# A minibinder for an HTH LytTR-type domain-containing protein from Bacillota

Target sequence: MRLGLVCNNNNREELLGKFKSLGVEVYRNADLYIVEEGLHDGFMPCIVFHPNHLNDLLEVVRLFSMKTATSKIVGFLNEEYHVINHEDILYFEAVDSSVWCHTGTEVYRLKDKLYQLEERLPSDRFIKVSRSFIVHIDSVTRIIPWFNRRLLLKFEQSKKEVEVSKNYVGHFKEFLGMR

Starting binder: NKSSKEKKFSKEERKFLKRLARNLLKKYKSKMSDEEIADLRSFIESDDDNFYKYYKGLFRLLRKFYKVYFYYPQ

Structure prediction before any mutation:
């Protein structure tokens, strides 16, 4: 989703600088526009702000970029916090009230809920495959047809397996461009 | 007929709006009425079929607390 900006020229460079510091690029042709009050024309999807409330706008823009800026995963193991690289992750699992991050070698407990991870992880690389699992698609090596119209996922150099539930198979196939 | 409602909000827009709702609740819960809190929780927990029922309430609360106005033309 591309973000546009319509504002008084006097403030444009300052606003662009603040957006860039939040990891947000602005496009001339966009899907959603940030518009200064008084400049709204009524013909485009937009968020209208007043310059007196710029800090509130910047919080909204920060939350727009959140999936890129907050992509680091921190897990708990052996009484320590660990920064987990995305490329090492096989999948996330929700069990009871806890969420676990599985790598090829370790399992980490997270403070995040599964829905929070889905929002802030790259959506082109991490996909929910059931109520309880989010999978890193780049780590999947085999996709096996399974009972009751399900799929079974296998990972490189691991005996771990994740099932794509019946209700998620269509979404999963679309995500991979499988027909 | 869901086709007009689906055209109004993309999947990415719906995810963004839910992110705003969660942050709004986290930041301003102590200044909200019980009804406002319940409305936000209903929006956050809504599925794609119920999303359209709650989004206008979210826009009102965003205006109240974040001082921003969301416009989506028809």
């Amino acid at each position: 989703m591309r973000l546009g900006l319509v504002c008084n020229n006097n403030n444009r460079e300052e606003l662009l600088g603040k957006f860039k510091s939040l990891g947000v690029e602005v496009y001339r042709n966009a899907d959603l526009y940030i518009v200064e009050e008084g400049l709204h024309d009524g013909f485009m999807p937009c968020i209208v702000f007043h310059p007196n409330h710029l800090n509130d706008l910047l919080e909204v823009v920060r939350l727009f970029s959140m999936k890129t800026a907050t992509s680091k995963i921190v897990g708990f193991l052996n009484e320590e916090y660990h920064v987990i690289n995305h490329e090492d992750i096989l999948y996330f699992e929700a069990v009871d009230s806890s969420v676990w991050c599985h790598t090829g070698t370790e399992v980490y407990r997270l403070k995040d809920k599964l829905y929070q991870l889905e929002e802030r992880l790259p959506s082109d690389r991490f996909i929910k495959v059931s109520r309880s699992f989010i999978v890193h698609i780049d780590s999947v090596t085999r996709i096996i047809p399974w009972f009751n119209r399900r799929l079974l996922l296998k990972f490189e150099q691991s005996k771990k397996e994740v099932e794509v539930s019946k209700n998620y198979v269509g979404h999963f196939k679309e995500f991979l461009g499988m027909r | 007929n869901k086709s007009s409602k689906e055209k109004k909000f993309s999947k990415e827009e719906r995810k963004f709006l839910k992110r705003l709702a969660r942050n709004l609740l986290k930041k301003y819960k102590s200044k909200m009425s019980d009804e406002e809190i319940a409305d936000l929780r209903s929006f956050i927990e809504s599925d794609d079929d119920n999303f359209y029922k709650y989004y206008k309430g979210l826009f009102r609360l965003l205006r109240k607390f974040y001082k921003v106005y969301f416009y989506y033309p028809q």

Every structure and binding effect here is a computed prediction, and none has been measured.

## 1. Positions 20, 22 and 67

Our first candidate changes the binder's Leu20 to Phe, Arg22 to Asn and Lys67 to Arg, and it is predicted to bind more weakly. In helix 2, Phe20 keeps leucine's contacts with target Val60 and Leu63 and adds Phe64. In the loop before the binder's strand, Arg67 adds a hydrogen bond to target His53. But Asn22 gives up arginine's salt bridge to target Glu119 and its packing against Tyr115, and the pose shifts. We can't assign the blame, and the starting design remains our template, the best design so far.

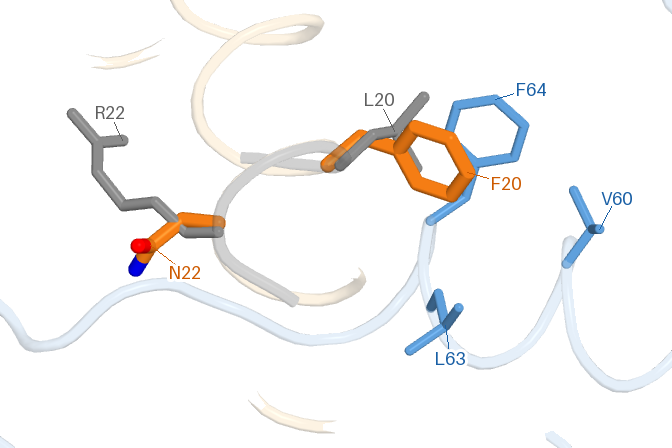
Leu20 to Phe and Arg22 to Asn, with old side chains gray, new ones orange, and target Val60, Leu63 and Phe64 blue. Only one of the repeated predictions is pictured each time, with dashes for its possible hydrogen bonds; the discussion ignores those that don't recur across predictions.

## 2. Positions 8, 70 and 71

Now take Lys8 to Tyr, Phe70 to Tyr and Tyr71 to Leu, which together are predicted to boost binding. Position 8, in helix 1, has no lasting target contact either way. On the strand, Tyr70 keeps target Ile47 and also reaches Leu32. Leu71 lets go of target His40 but still packs against Cys46 and Val48, with its backbone hydrogen bond to Cys46 intact. Broader hydrophobic coverage may be the reason, though the credit belongs to the group. All three mutations enter the template.

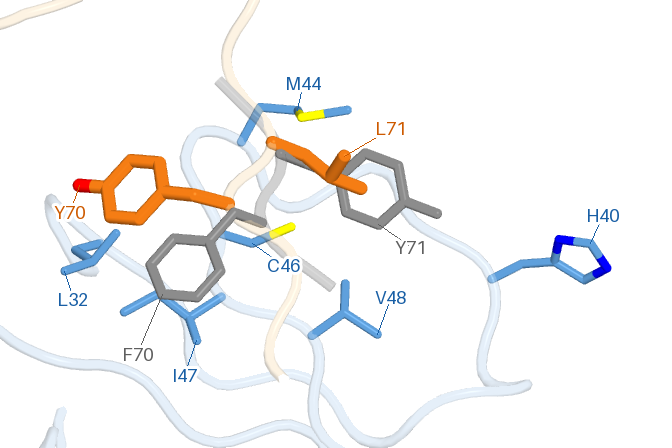
Tyr71 to Leu and Phe70 to Tyr, with target Leu32, His40, Met44, Cys46, Ile47 and Val48.

## 3. Position 68

Val68 to Pro is expected to hurt a great deal. Valine sits just before the strand, against target Ile47 and Phe49. Proline leaves both for Asp56 and Leu57. Its ring restricts the backbone, which may keep it from filling valine's hydrophobic spot.

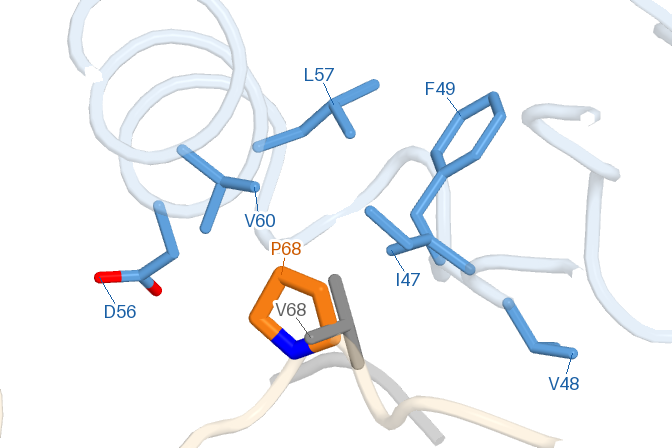
Val68 to Pro, with target Ile47, Phe49, Asp56 and Leu57.

## 4. Position 12

With Glu12 to Asp, predicted binding is essentially unchanged. Both acids touch target Met1 from helix 2, so the shorter one apparently serves as well. The template keeps Glu12.

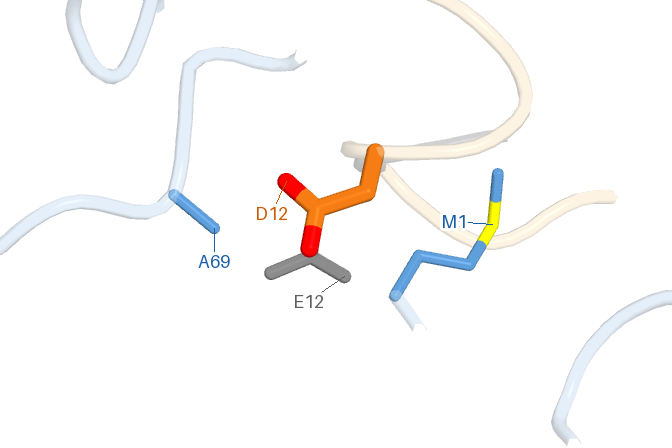
Glu12 to Asp, with target Met1 and Ala69.

## 5. Positions 20, 68 and 70

This candidate combines Leu20 to Ile, Val68 to Gly and Tyr70 to Val, and is predicted to bind far more weakly. The original residues covered target Val60 and Leu63, Ile47 and Phe49, and Leu32 and Ile47, respectively. The new pose is too uncertain for us to read its contacts. Shrinking two hydrophobic side chains while reshaping another plausibly removes too much support.

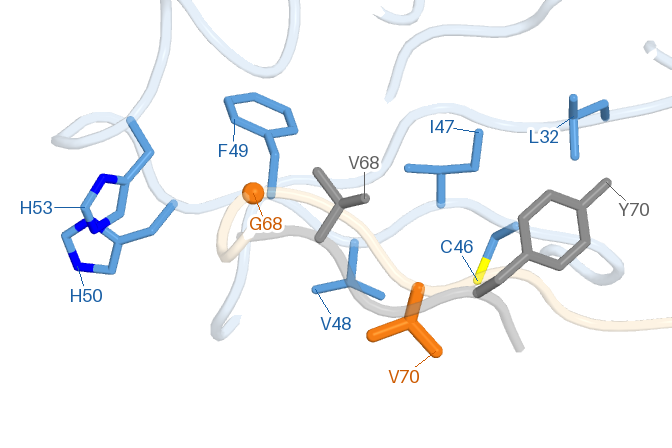
Val68 to Gly and Tyr70 to Val, laid onto the template's pose beside target Leu32, Ile47 and Phe49.

## 6. Position 16

Phe16 to Val, on its own, is predicted to diminish binding sharply. Look at what the ring does from helix 2: it touches target Met1, Leu32, Ile47, Leu63 and Phe64. Valine reaches only Phe64. It is hydrophobic too, but seems much too small to span this patch.

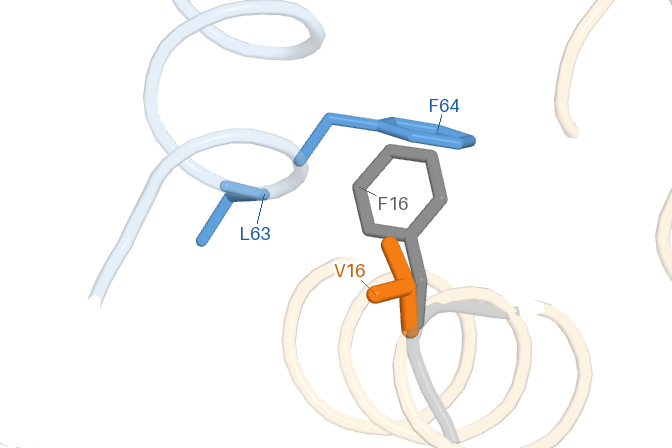
Phe16 to Val, with target Leu63 and Phe64.

## 7. Position 19

Arg19 to Lys, a turn further along, makes little difference to predicted binding. Lysine preserves the positive charge and the hydrogen bond to the backbone of target Leu63. Contact with target Met66 disappears, as does the hydrogen bond from binder Asn23 to target Glu59, at no evident net cost. The template stays put.

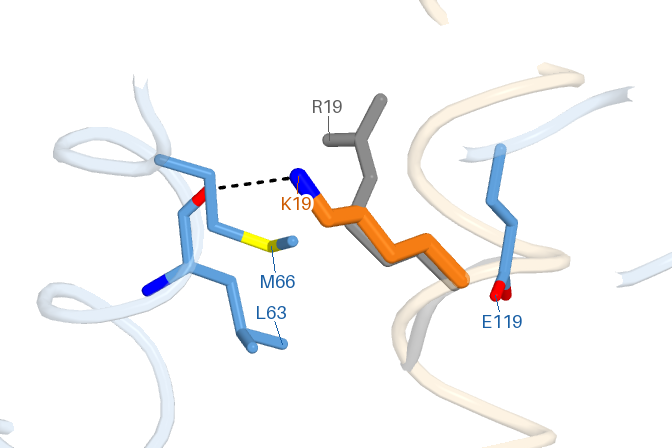
Arg19 to Lys, with target Leu63, Met66 and Glu119.

## 8. Positions 16, 19 and 72

Put Phe16 to Val and Arg19 to Lys together with Tyr72 to Leu, and the combination is predicted to impair binding severely. Val16 touches only target Leu63 and Phe64, while Lys19 leaves Leu63 and Met66 for Glu119. Position 72, just past the strand, only grazes target Met44 and Pro45 either way. Since Val16 alone carried a large penalty, it is our likeliest explanation.

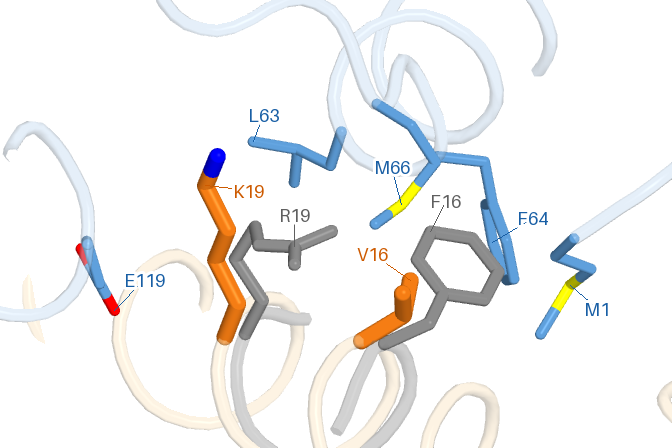
Phe16 to Val and Arg19 to Lys, with target Met1, Leu63, Phe64, Met66 and Glu119.

## 9. Position 71

Back on the strand, Leu71 to Asp is expected to hurt. The backbone hydrogen bond to target Cys46 survives, but the side chain trades its packing on Cys46 and Val48 for Met44. Backbone pairing seems to be only part of the job, and a carboxylate is a poor cover for nonpolar neighbors.

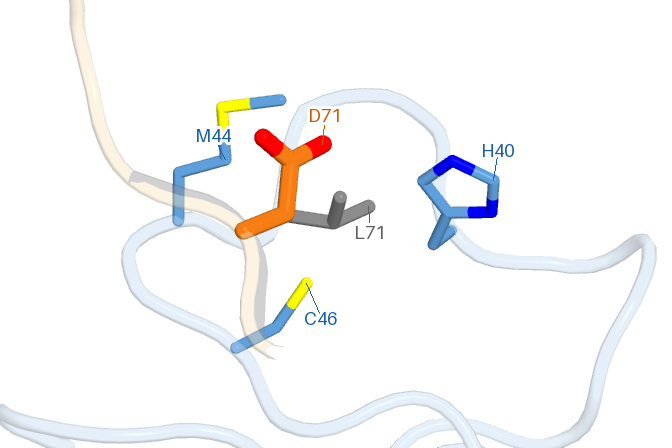
Leu71 to Asp, with target His40, Met44 and Cys46.

## 10. Position 72

Next door, the Tyr72 to Asp candidate is predicted to bind more weakly. Both residues merely brush target Met44 and Pro45, so the contacts don't explain this result. We keep the tyrosine.

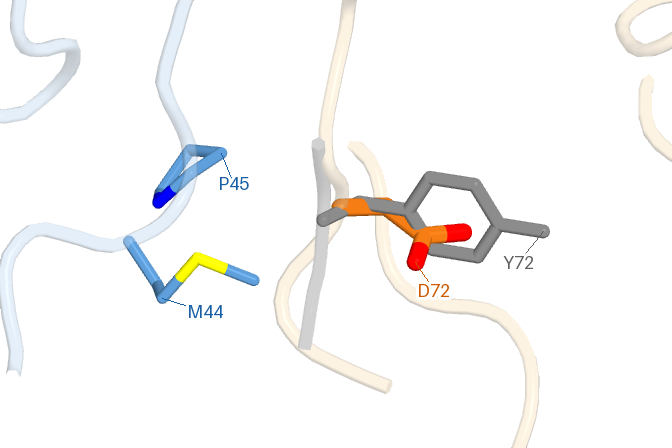
Tyr72 to Asp, with target Met44 and Pro45.

## 11. Positions 13, 68 and 71

Glu13 to Arg, Val68 to Gln and Leu71 to Ile are jointly predicted to diminish binding greatly. Yet in helix 2, Arg13 keeps target Pro45, adds Met1 and hydrogen-bonds to the backbone of Asp31. Gln68 still touches target Ile47 and Phe49, and Ile71 adds His40 and Met44. Elsewhere, binder Leu20, Tyr66 and Pro73 lose contacts. A polar amide in valine's hydrophobic spot could be costly, but no mutation is isolated here.

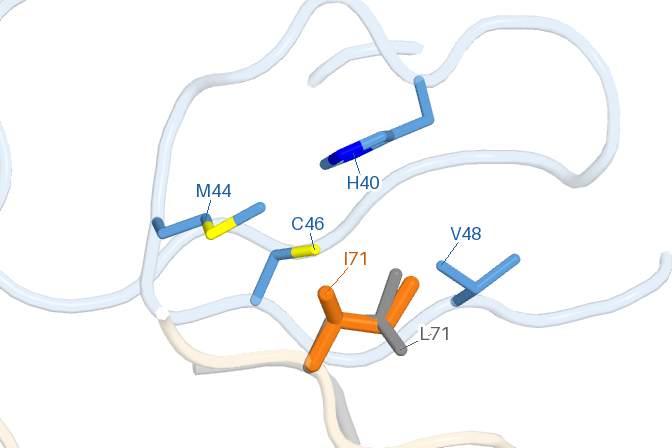
Leu71 to Ile, with target His40, Met44, Cys46 and Val48.

## 12. Position 66

In helix 4, Tyr66 to Asp is expected to hurt badly. Tyrosine lies against target Glu59 and Val60. Aspartate loses that packing and brings its negative charge close to target Asp56, while binder Val68 slips off target Phe49. Repulsion and lost packing probably both contribute.

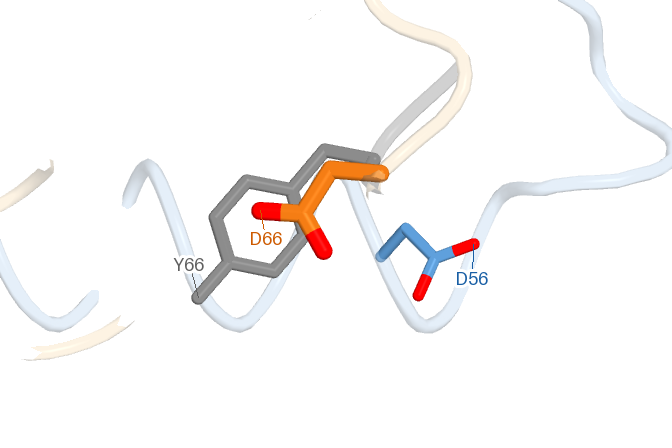
Tyr66 to Asp, with target Asp56.

## 13. Positions 13, 66 and 72

Here we have Glu13 to Asn, Tyr66 to Leu and Tyr72 to Phe, a set predicted to impair binding. Asn13 exchanges packing on target Pro45 for a hydrogen bond to the backbone of Asp31. Leu66 retains target Glu59 and Val60, and Phe72 settles against Pro45. The pose also moves, taking binder Phe16 off target Leu63. We can't tell which mutation is responsible.

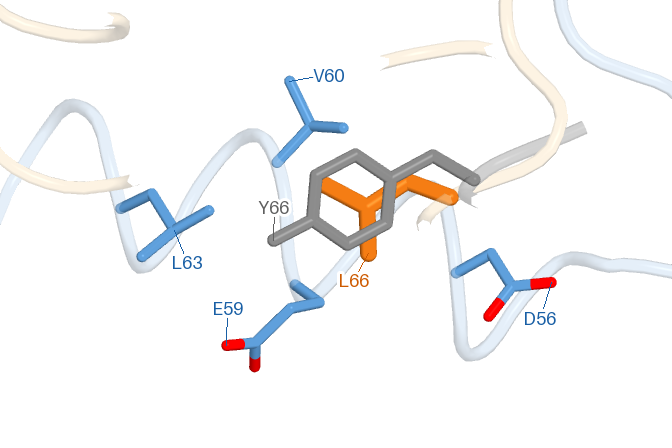
Tyr66 to Leu, with target Asp56, Glu59, Val60 and Leu63.

## 14. Position 70

Tyr70 to Leu is predicted to diminish binding. Leucine holds on to target Ile47 but no longer meets Leu32. Phenylalanine missed Leu32 as well, which suggests that tyrosine's extra reach is useful on this strand.

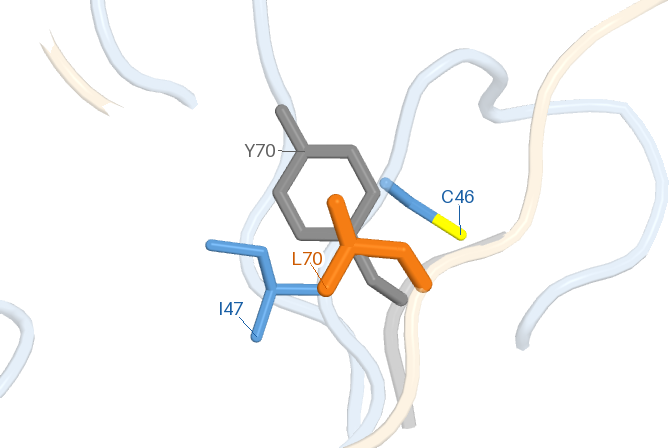
Tyr70 to Leu, with target Cys46 and Ile47.

## 15. Position 19

With Arg19 to Phe, the candidate is predicted to bind more tightly. Arginine's hydrogen bond to the backbone of target Leu63 goes, and the ring instead lies against target Leu63, Met66 and Lys67. Binder Lys15 gains a hydrogen bond to the backbone of target Leu121, although binder Phe16 and Leu20 shed some packing. With lysine neutral and phenylalanine favored, this site appears to value nonpolar surface over positive charge. Phe19 joins the template.

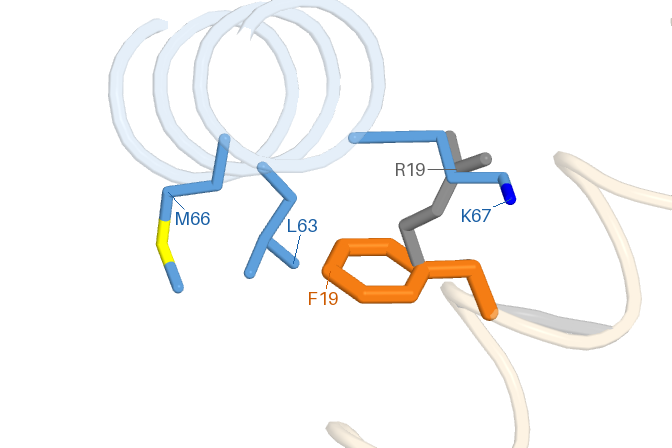
Arg19 to Phe, with target Leu63, Met66 and Lys67.

## 16. Positions 7, 45 and 68

Lys7 to Pro, Glu45 to Lys and Val68 to Gly give a candidate predicted to bind much more weakly. Positions 7 and 45, in helices 1 and 3, make no persistent target contact before or after. Gly68 forms a backbone hydrogen bond with target His50 but abandons Ile47 and Phe49. That loss fits our other results at position 68, though the distant mutations could also disturb the binder's fold.

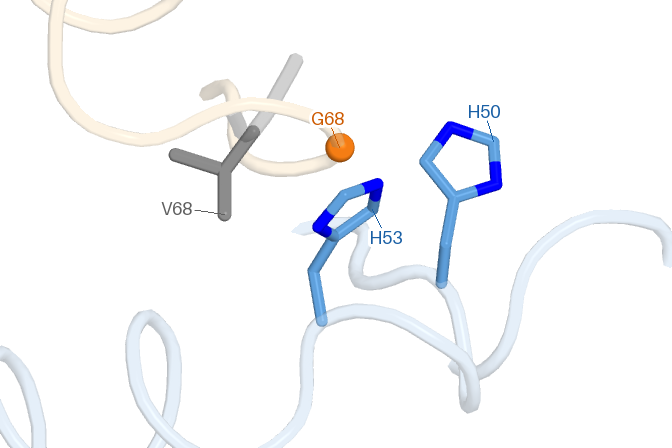
Val68 to Gly, with target His50 and His53.

## 17. Position 66

Tyr66 to Leu, this time alone, leaves predicted binding about where it was. Leucine keeps target Glu59 and Val60 and swaps Leu63 for Asp56. Set beside the aspartate result, this suggests that uncharged bulk matters more than an aromatic ring. The template retains Tyr66.

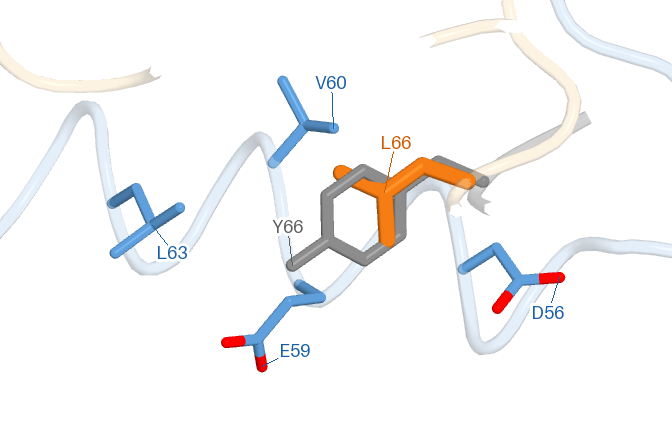
Tyr66 to Leu, with target Asp56, Glu59, Val60 and Leu63.

## 18. Position 67

The binder's Lys67 to Asp is expected to hurt. This loop position stays against target His53 and even gains a hydrogen bond to it, so the contacts offer no clear explanation. Placing a negative charge near target Asp56 is one possibility. Lysine stays.

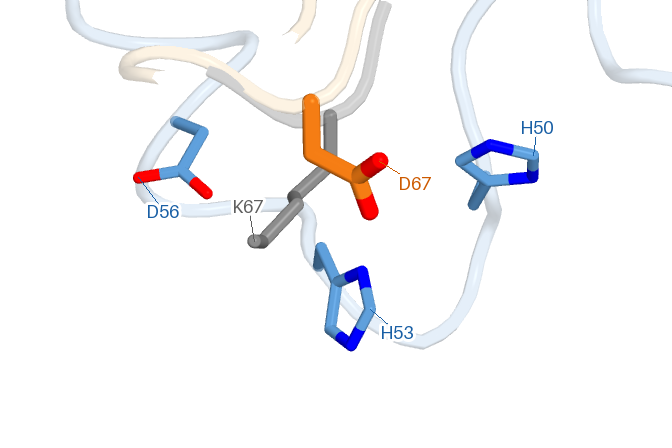
Lys67 to Asp, with target His50, His53 and Asp56.

## What this target wants

Our best design is candidate 15, carrying Lys8 to Tyr, Arg19 to Phe, Phe70 to Tyr and Tyr71 to Leu. It is predicted to bind far more tightly than the starting design, with a confidently modelled interface.

Final binder: NKSSKEKYFSKEERKFLKFLARNLLKKYKSKMSDEEIADLRSFIESDDDNFYKYYKGLFRLLRKFYKVYYLYPQ

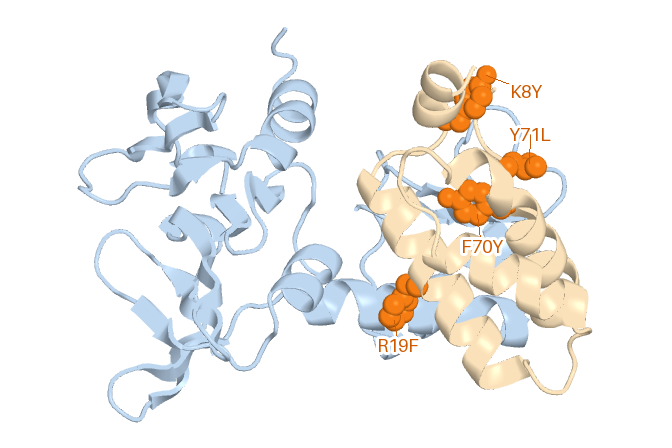
The whole final complex, with the target pale blue, the binder pale orange and side chains that differ from the start as orange spheres.

The predictions favor a hydrophobic helix face alongside a paired strand. On the binder's helix 2, they favor large rings: Phe16 against target Met1, Leu32 and Phe64, and Phe19 against target Leu63, Met66 and Lys67. Binder Leu20 also covers target Leu63, and Arg22 pairs with target Glu119, though neither was varied alone.

Along the strand, binder Tyr69 and Leu71 make backbone hydrogen bonds with target Val48 and Cys46. The favored side chains here are a compact hydrophobic valine at 68 for target Ile47 and Phe49, a far-reaching tyrosine at 70 for Leu32 and Ile47, and a nonpolar leucine at 71. Just upstream, position 66 accepts either tyrosine or leucine.

What the predictions disfavor is shrinking Phe16 or Tyr70, replacing Val68, and putting aspartate at binder position 66, 67, 71 or 72. They also give us no reason to trade hydrophobic packing for an extra hydrogen bond.